# Fitting a nanobody to a Bacteroidales phage protein

How can a binder cover exposed hydrophobic side chains when charged and polar groups lie right beside them? This site on a phage protein from Bacteroidales mixes leucines, isoleucines and a phenylalanine with aspartates, an arginine and a histidine. Burying nonpolar surface is generally favorable, but taking water from a polar group is costly unless a new partner replaces it. All structures and binding outcomes here are computed predictions, with no experimental measurement behind them.

Target sequence: MSTIIRKQVNAFNWIEVNDFSKIINRKKYDTATAELLLWEYIDTEKSEIAEWGYHKAVFLFQKKNGEFFSYMVGFDSLHIDNFLLITRHQLTPLSENETKDFVEKYGDGEDYEKIFGEVEE

Starting nanobody: QVQLQESGGGLVQAGGSLRLSCAASAAISDFSAVGWYRQAPGKERAAAAAASSLGYTLAADSVKGRFTISRDNAKNTVYLQMNSLKPEDTAVYYCAARLEDDVDIVYWGQGTQVTVSS

Computed backbone of the complex, before any changes:
């Protein structure tokens, strides 16, 4: 069994997100061989609820060759044995600027500086 | 306004198989999730298996490897294939559907009895 995360995310719910791989533009993106840099379980913004459901998990990975990609997973409110039903996922290759935007949105200052180096106050 | 009708229940010996069907009066691709719940004698109704509109599935540990949920969007029908049935699978099985992610199950079928004899 190959799993990115299996974790209780609140008082009543667990998530289990398994490894995933996809070929995009003849390149392989594989969560099992890439380094996980950051992840978060969040409430979905109101404008995105129709697409992602009310909750999502977001993951940032870096391939061994240095390329970045995100893996995002949307959840239904329905659960079985306390595990939430996955309703959508998407793996997206990221440019450096898109990765910076991702980390600014979902991470904190320590995450950003760990990945990209110190920034001015 | 949306009606769900289960069929395929009955009496089966342990180790046997049944396939439950759930016909919907509306397109099942419009539901955020469809699934099967069951209520055994003296117990609360519990989810057995569910599928999202995009084909992701989830099953209770008690039925994993034995029960498979599937959909036929062209026939507006959801299926539950039940293999290796055990007496503890005896229950009334309900088809259920939800239209929007933020609500509990919105539509329920009337139920079909499954009885597994030893």
């Amino acid at each position: 069994m190959s799993t990115i995360i299996r974790k209780q995310v609140n008082a009543f719910n667990w998530i289990e997100v398994n490894d995933f791989s996809k070929i995009i533009n003849r390149k392989k993106y594989d969560t099992a061989t890439a380094e996980l840099l950051l992840w978060e379980y969040i409430d979905t913004e109101k404008s995105e609820i129709a697409e992602w459901g009310y909750h999502k998990a977001v993951f940032l990975f870096q391939k061994k060759n240095g390329e970045f990609f995100s893996y995002m997973v949307g959840f239904d409110s329905l659960h079985i044995d306390n595990f939430l039903l996955i309703t959508r996922h998407q793996l997206t290759p990221l440019s450096e600027n898109e990765t910076k935007d991702f980390v600014e949105k979902y991470g904190d200052g320590e995450d950003y500086e760990k990945i990209f180096g110190e920034v001015e106050e | 306004q949306v009606q769900l009708q289960e069929s395929g229940g009955g009496l089966v010996q342990a180790g046997g198989s049944l396939r439950l069907s759930c016909a919907a009066s509306a397109a099942i691709s419009d539901f955020s999730a469809v699934g099967w719940y069951r209520q055994a004698p003296g117990k609360e109704r519990a989810a057995a298996a569910a599928a999202s509109s995009l084909g992701y599935t989830l099953a209770a540990d008690s039925v994993k490897g034995r029960f498979t949920i599937s959909r036929d969007n062209a026939k507006n029908t959801v299926y539950l294939q039940m293999n290796s049935l055990k007496p503890e699978d005896t229950a009334v099985y309900y088809c259920a559907a939800r239209l929007e992610d933020d609500v509990d199950i919105v539509y329920w079928g009337q139920g079909t009895q499954v009885t597994v004899s030893s």

Numbering runs sequentially along each chain, without an antibody scheme, and residues belong to the binder unless assigned to the target. At the start, CDR2 lies along target residues L78 to H89, while CDR3 meets target Y54 and D76 to L78. Each mutant is made from and compared with the working design, the best sequence so far, and only an improvement replaces it.

1. What does L54H/L58V do to the starting design? Predicted binding is much weaker. L54 originally rests against target R88, and L58 against target I80, F83 and L85. The mutant cannot be placed reliably, so its contacts are unknown. A shorter valine may underfill that hydrophobic patch, but the histidine could also be responsible.

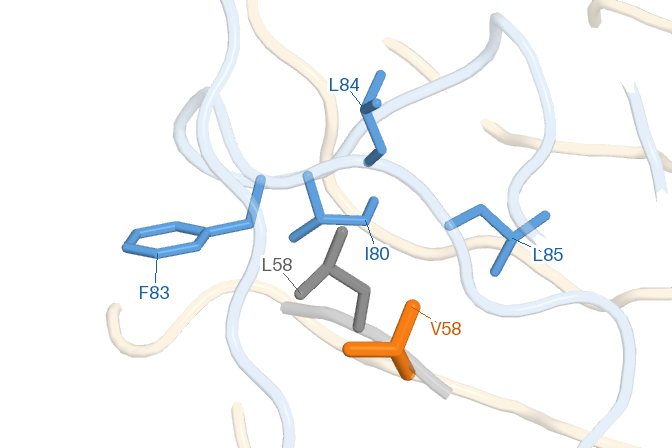
L58V beside target I80, F83, L84 and L85, with the old side chain gray, the new one orange and target residues blue. In every panel, a dashed line is a polar contact in that particular model; only those that persist from model to model count as bonds in the text.

2. How does S32L/A33T fare? It is a better predicted binder and becomes the working design. Both original CDR1 residues only graze the target, whereas L32 reaches target T87 and R88, and T33 meets target L85. The larger side chains probably bury more surface, though their contributions cannot be separated.

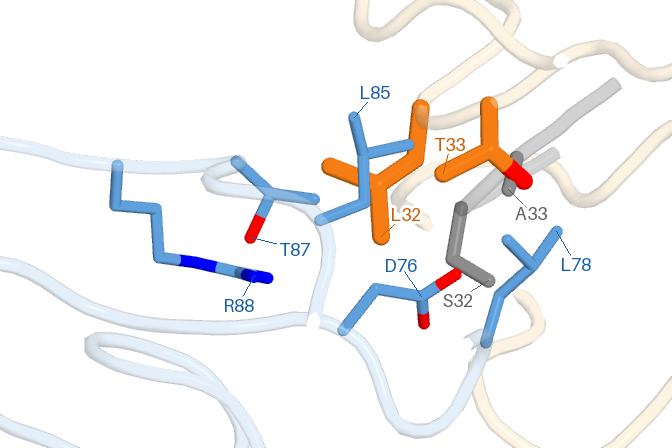
S32L/A33T with target D76, L78, L85, T87 and R88.

3. What follows from L32G/L58K? Predicted binding weakens greatly. Glycine gives up the contacts with target T87 and R88. Where L58 covers target I80, F83, L84 and L85, lysine keeps only I80, and binder S52 loses its hydrogen bond to the target I86 backbone. New hydrogen bonds elsewhere apparently cannot repay the lost packing.

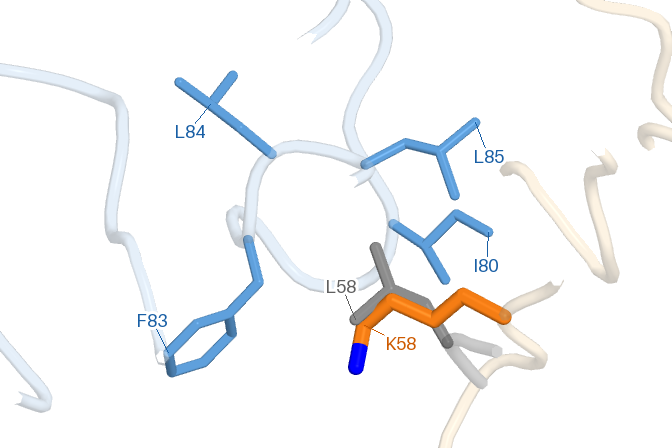
L58K with target I80, F83, L84 and L85.

4. Does L54V/V103D/V106T help or hurt? Predicted binding is stronger, and all three substitutions are kept. V54 touches target T87, R88 and H89 just as leucine does, and neither D103 nor T106 has a persistent partner. Y56 trades a hydrogen bond to target H89 for contact with target N18. These contacts leave the gain unexplained.

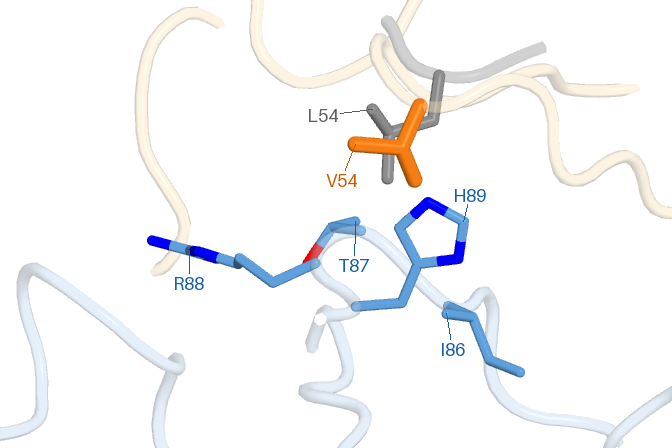
L54V with target I86, T87, R88 and H89.

5. What is the effect of S52E/V54W? The mutant is a much poorer predicted binder. In the working design, S52 nestles against target L85 and T87 and bonds to the target I86 backbone, with V54 alongside target T87 to H89. No dependable model of the new complex emerges, but both replacements may be too large for this close approach.

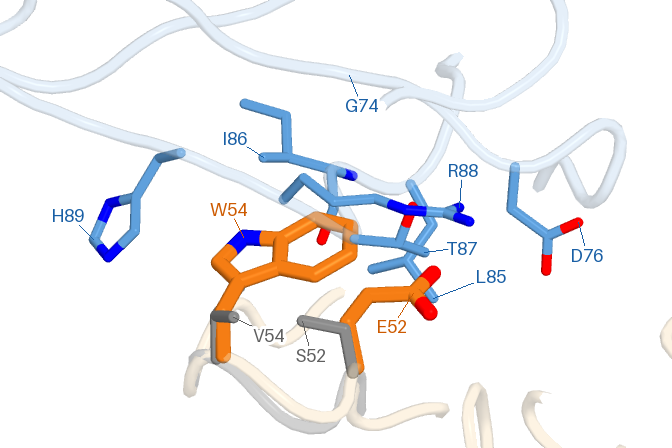
S52E/V54W laid onto the working design's pose, near target D76 and L85 to H89.

6. How does S52L/Y56D/D102N compare? Predicted binding is far weaker. Each replaced residue makes a hydrogen bond: S52 to the target I86 backbone, Y56 to target Y71 and D102 to target Y54. The mutant's placement is uncertain, so one can only infer that losing the serine hydroxyl or the tyrosine ring may matter.

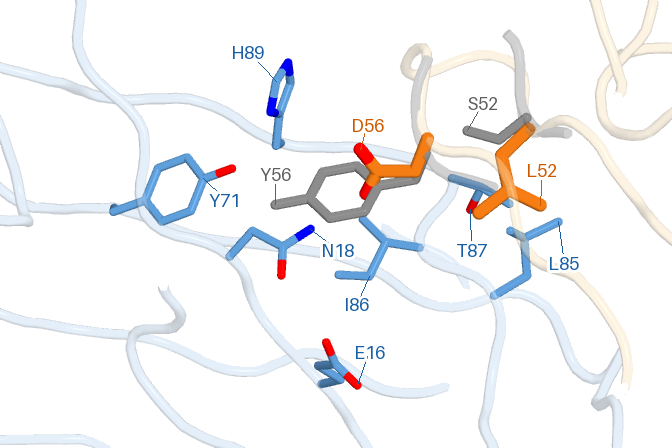
S52L/Y56D laid onto the working design's pose, near target N18, Y71, L85 and I86.

7. What happens with L32S/T33A/V54L/L58I? It is a much poorer predicted binder. Position 32 exchanges packing against target T87 and R88 for a hydrogen bond to target D76. A33 only skims target L85, L54 misses target H89, and I58 misses target L84. Several small packing losses plausibly add up.

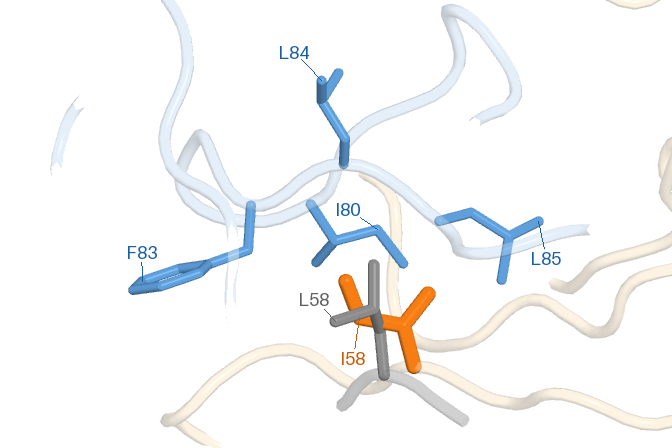
L58I with target I80, F83, L84 and L85.

8. Where does L58F/D101L lead? It leads to far weaker predicted binding. L101 removes a negative charge near target D76 and touches target G53, D76 and T87, which looks helpful. However, F58 loses target F83 and L84, and L32 loses target T87. A rigid ring may fit the hydrophobic patch less well than leucine, although D101L could share the blame.

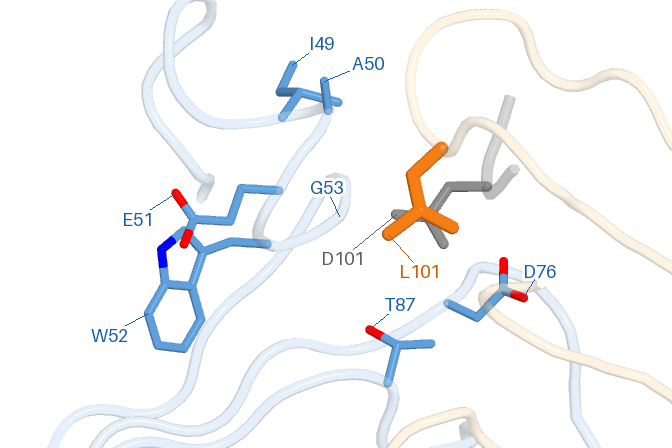
D101L with target I49 to G53, D76 and T87.

9. What does T33A/I105V do? It gives a better predicted binder, which becomes the working design. A33 has only a glancing contact with target L85, where threonine sits more firmly, and neither residue at 105 consistently reaches the target. The contacts offer no clear reason, but the result shows that threonine at 33 is dispensable here.

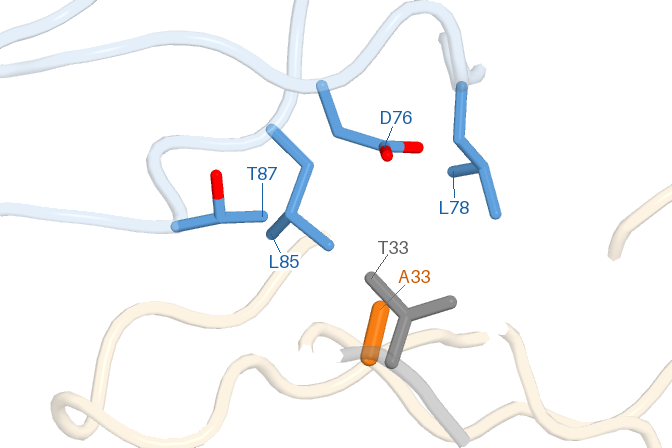
T33A with target D76, L78, L85 and T87.

10. How does the design respond to L32V/A50S? Predicted binding becomes much weaker. V32 keeps target T87 but falls short of target R88, and S50 only brushes target L78, which alanine lies against. Shorter reach and a hydroxyl among hydrophobic groups may outweigh the new hydrogen bonds from CDR3 to target S77.

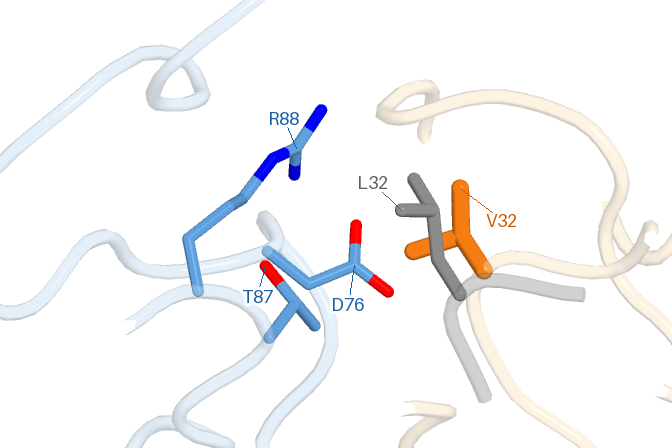
L32V with target D76, T87 and R88.

11. What comes of I28L/F31I/T57S/R98L? Predicted binding is stronger, and all four substitutions carry forward. L98 gives up arginine's salt bridge to target D76 while staying against target D76 and L78. D103 gains a backbone-to-backbone hydrogen bond with target S77, though L32 loses its hold on target T87. Positions 28, 31 and 57 have little or no target contact either way. CDR3 may be settling more favorably, but no single substitution can be credited.

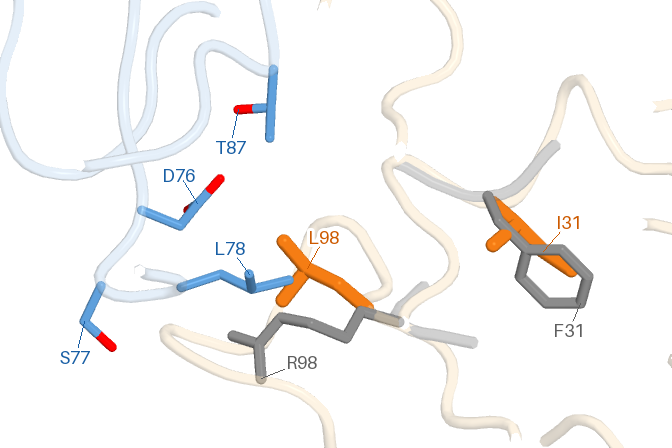
F31I/R98L with target D76, S77, L78 and T87.

12. Which way does Y56I/L98Y move the design? It makes a far poorer predicted binder. I56 touches target I86 and H89 but lacks tyrosine's contact with target N18 and hydrogen bond to target Y71. Y98 keeps target L78 and loses target D76, while the backbone pairing of D103 with target S77 disappears. A new salt bridge from K64 to target E16 seems insufficient compensation.

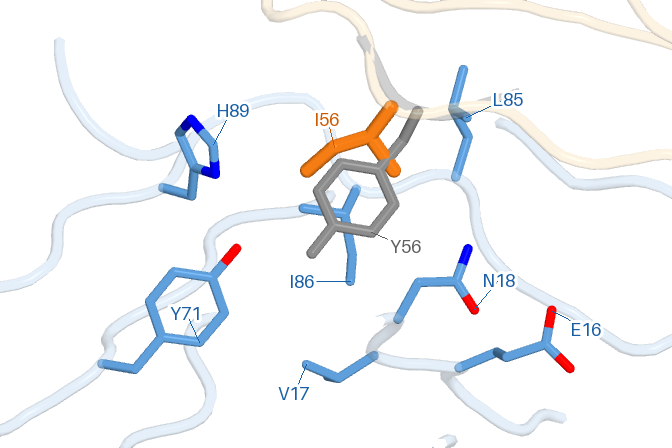
Y56I with target N18, Y71, I86 and H89.

13. How does A50L/V54Y/D104Y turn out? Predicted binding is much weaker. L50 meets target I80 more firmly than alanine does, but the tyrosine at binder position 54 loses target I86, and Y104 finds no lasting partner. D103 loses its packing against target Y54 and its backbone pairing with target S77. The added bulk may shift how the binder sits.

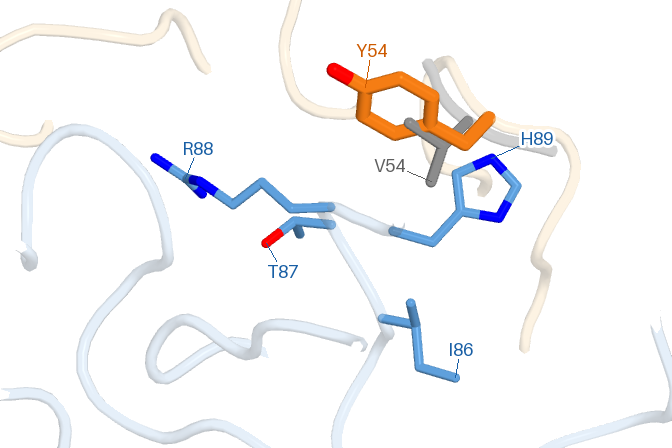
V54Y with target I86, T87, R88 and H89.

14. What about V54H/E100V? This is a much poorer predicted binder. V54 spans target I86 to H89, whereas histidine retains only target H89. V100 loses glutamate's contact with target A50, and the backbones of D103 and target S77 no longer pair. A compact aliphatic group may suit position 54 better, but either substitution could cause the decline.

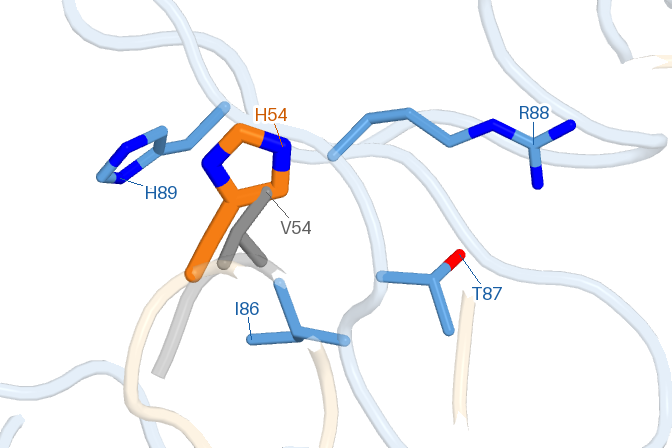
V54H with target I86, T87, R88 and H89.

15. What results from L32S/S57T/L58K/D103P? Predicted binding is far weaker. K58 forms a salt bridge with target E16 but leaves target L84 and L85. P103 touches target D76 but, having neither a backbone NH nor a carboxylate, loses aspartate's hydrogen bonds to target S77. S32 bonds to target D76, and T57 stays off the surface. The new polar contacts appear to be worth less than the interactions removed.

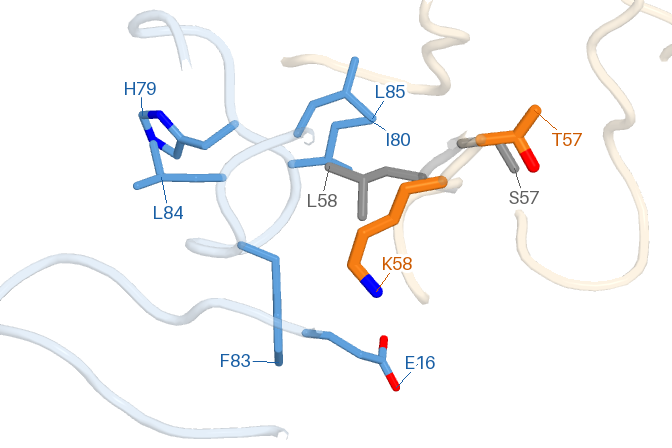
S57T/L58K with target E16, I80, F83, L84 and L85.

16. How does V54Q/D103A/V105M perform? It is a far poorer predicted binder. Of valine's partners, Q54 keeps only target H89. A103 loses the hydrogen bonds to target S77 and the contact with target Y54, and Y56 slips off target N18. M105 touches target L78 as V105 now does, so the other two substitutions are the likelier causes.

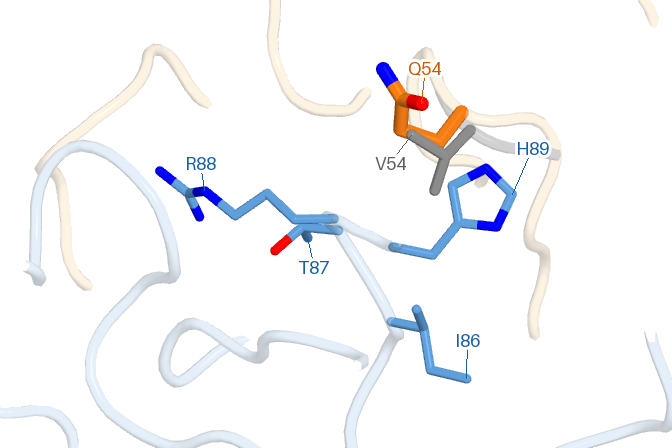
V54Q with target I86, T87, R88 and H89.

17. What changes with Y56S/S57R? Predicted binding is weaker. S56 keeps target I86 but no longer reaches target N18 or Y71, and position 57 remains at the edge of target L85. D103 also loses target Y54 and its backbone pairing with target S77. Losing the tyrosine plausibly matters, though the contacts do not show why this decline is milder than the others.

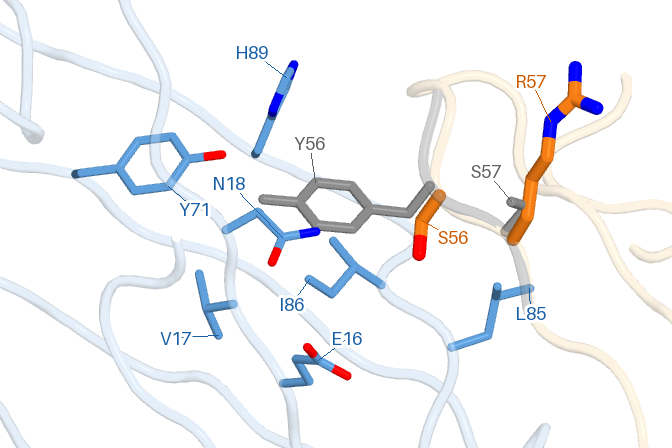
Y56S/S57R with target N18, Y71, L85 and I86.

18. What does Y56V/L98R/D103H bring? It brings much weaker predicted binding. V56 retains only target I86. R98 bonds to target S77 without recovering its earlier salt bridge, and H103 bonds to target D76 instead of target S77. Although a like-charge pairing is relieved, losing the interactions of Y56 and D103 probably costs more.

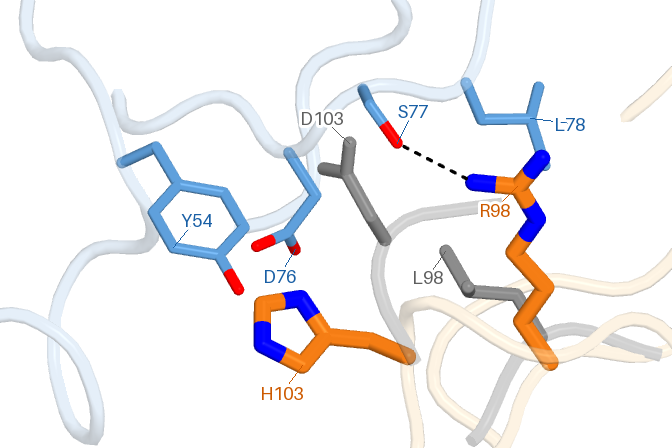
L98R/D103H with target Y54, D76, S77 and L78, the earlier binder laid onto the new pose.

The best design overall is mutant 11, a far better predicted binder than the start, with a confidently modelled interface. It carries I28L/F31I/S32L/L54V/T57S/R98L/V103D/I105V/V106T, position 33 having returned to alanine.

Final nanobody: QVQLQESGGGLVQAGGSLRLSCAASAALSDILAVGWYRQAPGKERAAAAAASSVGYSLAADSVKGRFTISRDNAKNTVYLQMNSLKPEDTAVYYCAALLEDDDDVTYWGQGTQVTVSS

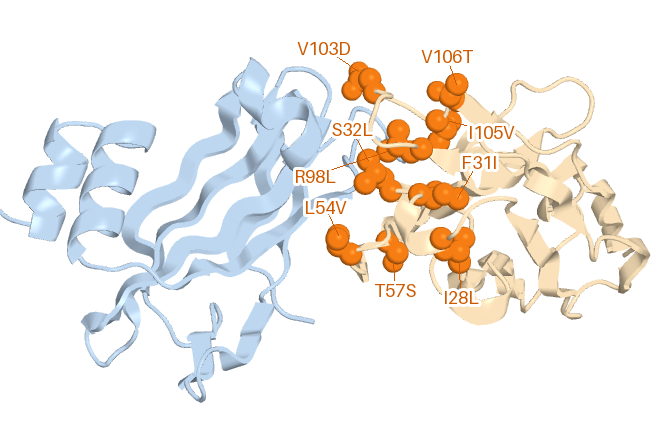
The final complex, with the target pale blue, the binder pale orange and side chains that differ from the start as orange spheres.

What does this target want from a binder? Every mutant combines substitutions, so preferences at single positions are inferences. In CDR2, the predictions favor leucine at 58 over target I80, F83, L84 and L85, and a compact aliphatic residue such as valine at 54 along target I86 to H89. They also favor serine at 52, bonding to the target I86 backbone, and tyrosine at 56, reaching target N18 and Y71. Alanine at 50 and leucine at 32 accompany these, with framework A47 against target I80.

In CDR3, the favored arrangement puts L98 and V105 against target L78 and lets D103 hydrogen-bond to target S77, despite the nearby charge of target D76. The predictions argue against charge or a different shape at 58, bulky or polar groups at 50 and 54, large residues at 52, shorter ones at 32, and replacing Y56 or D103. An extra salt bridge or hydrogen bond is not expected to help if it comes at the expense of this close fit.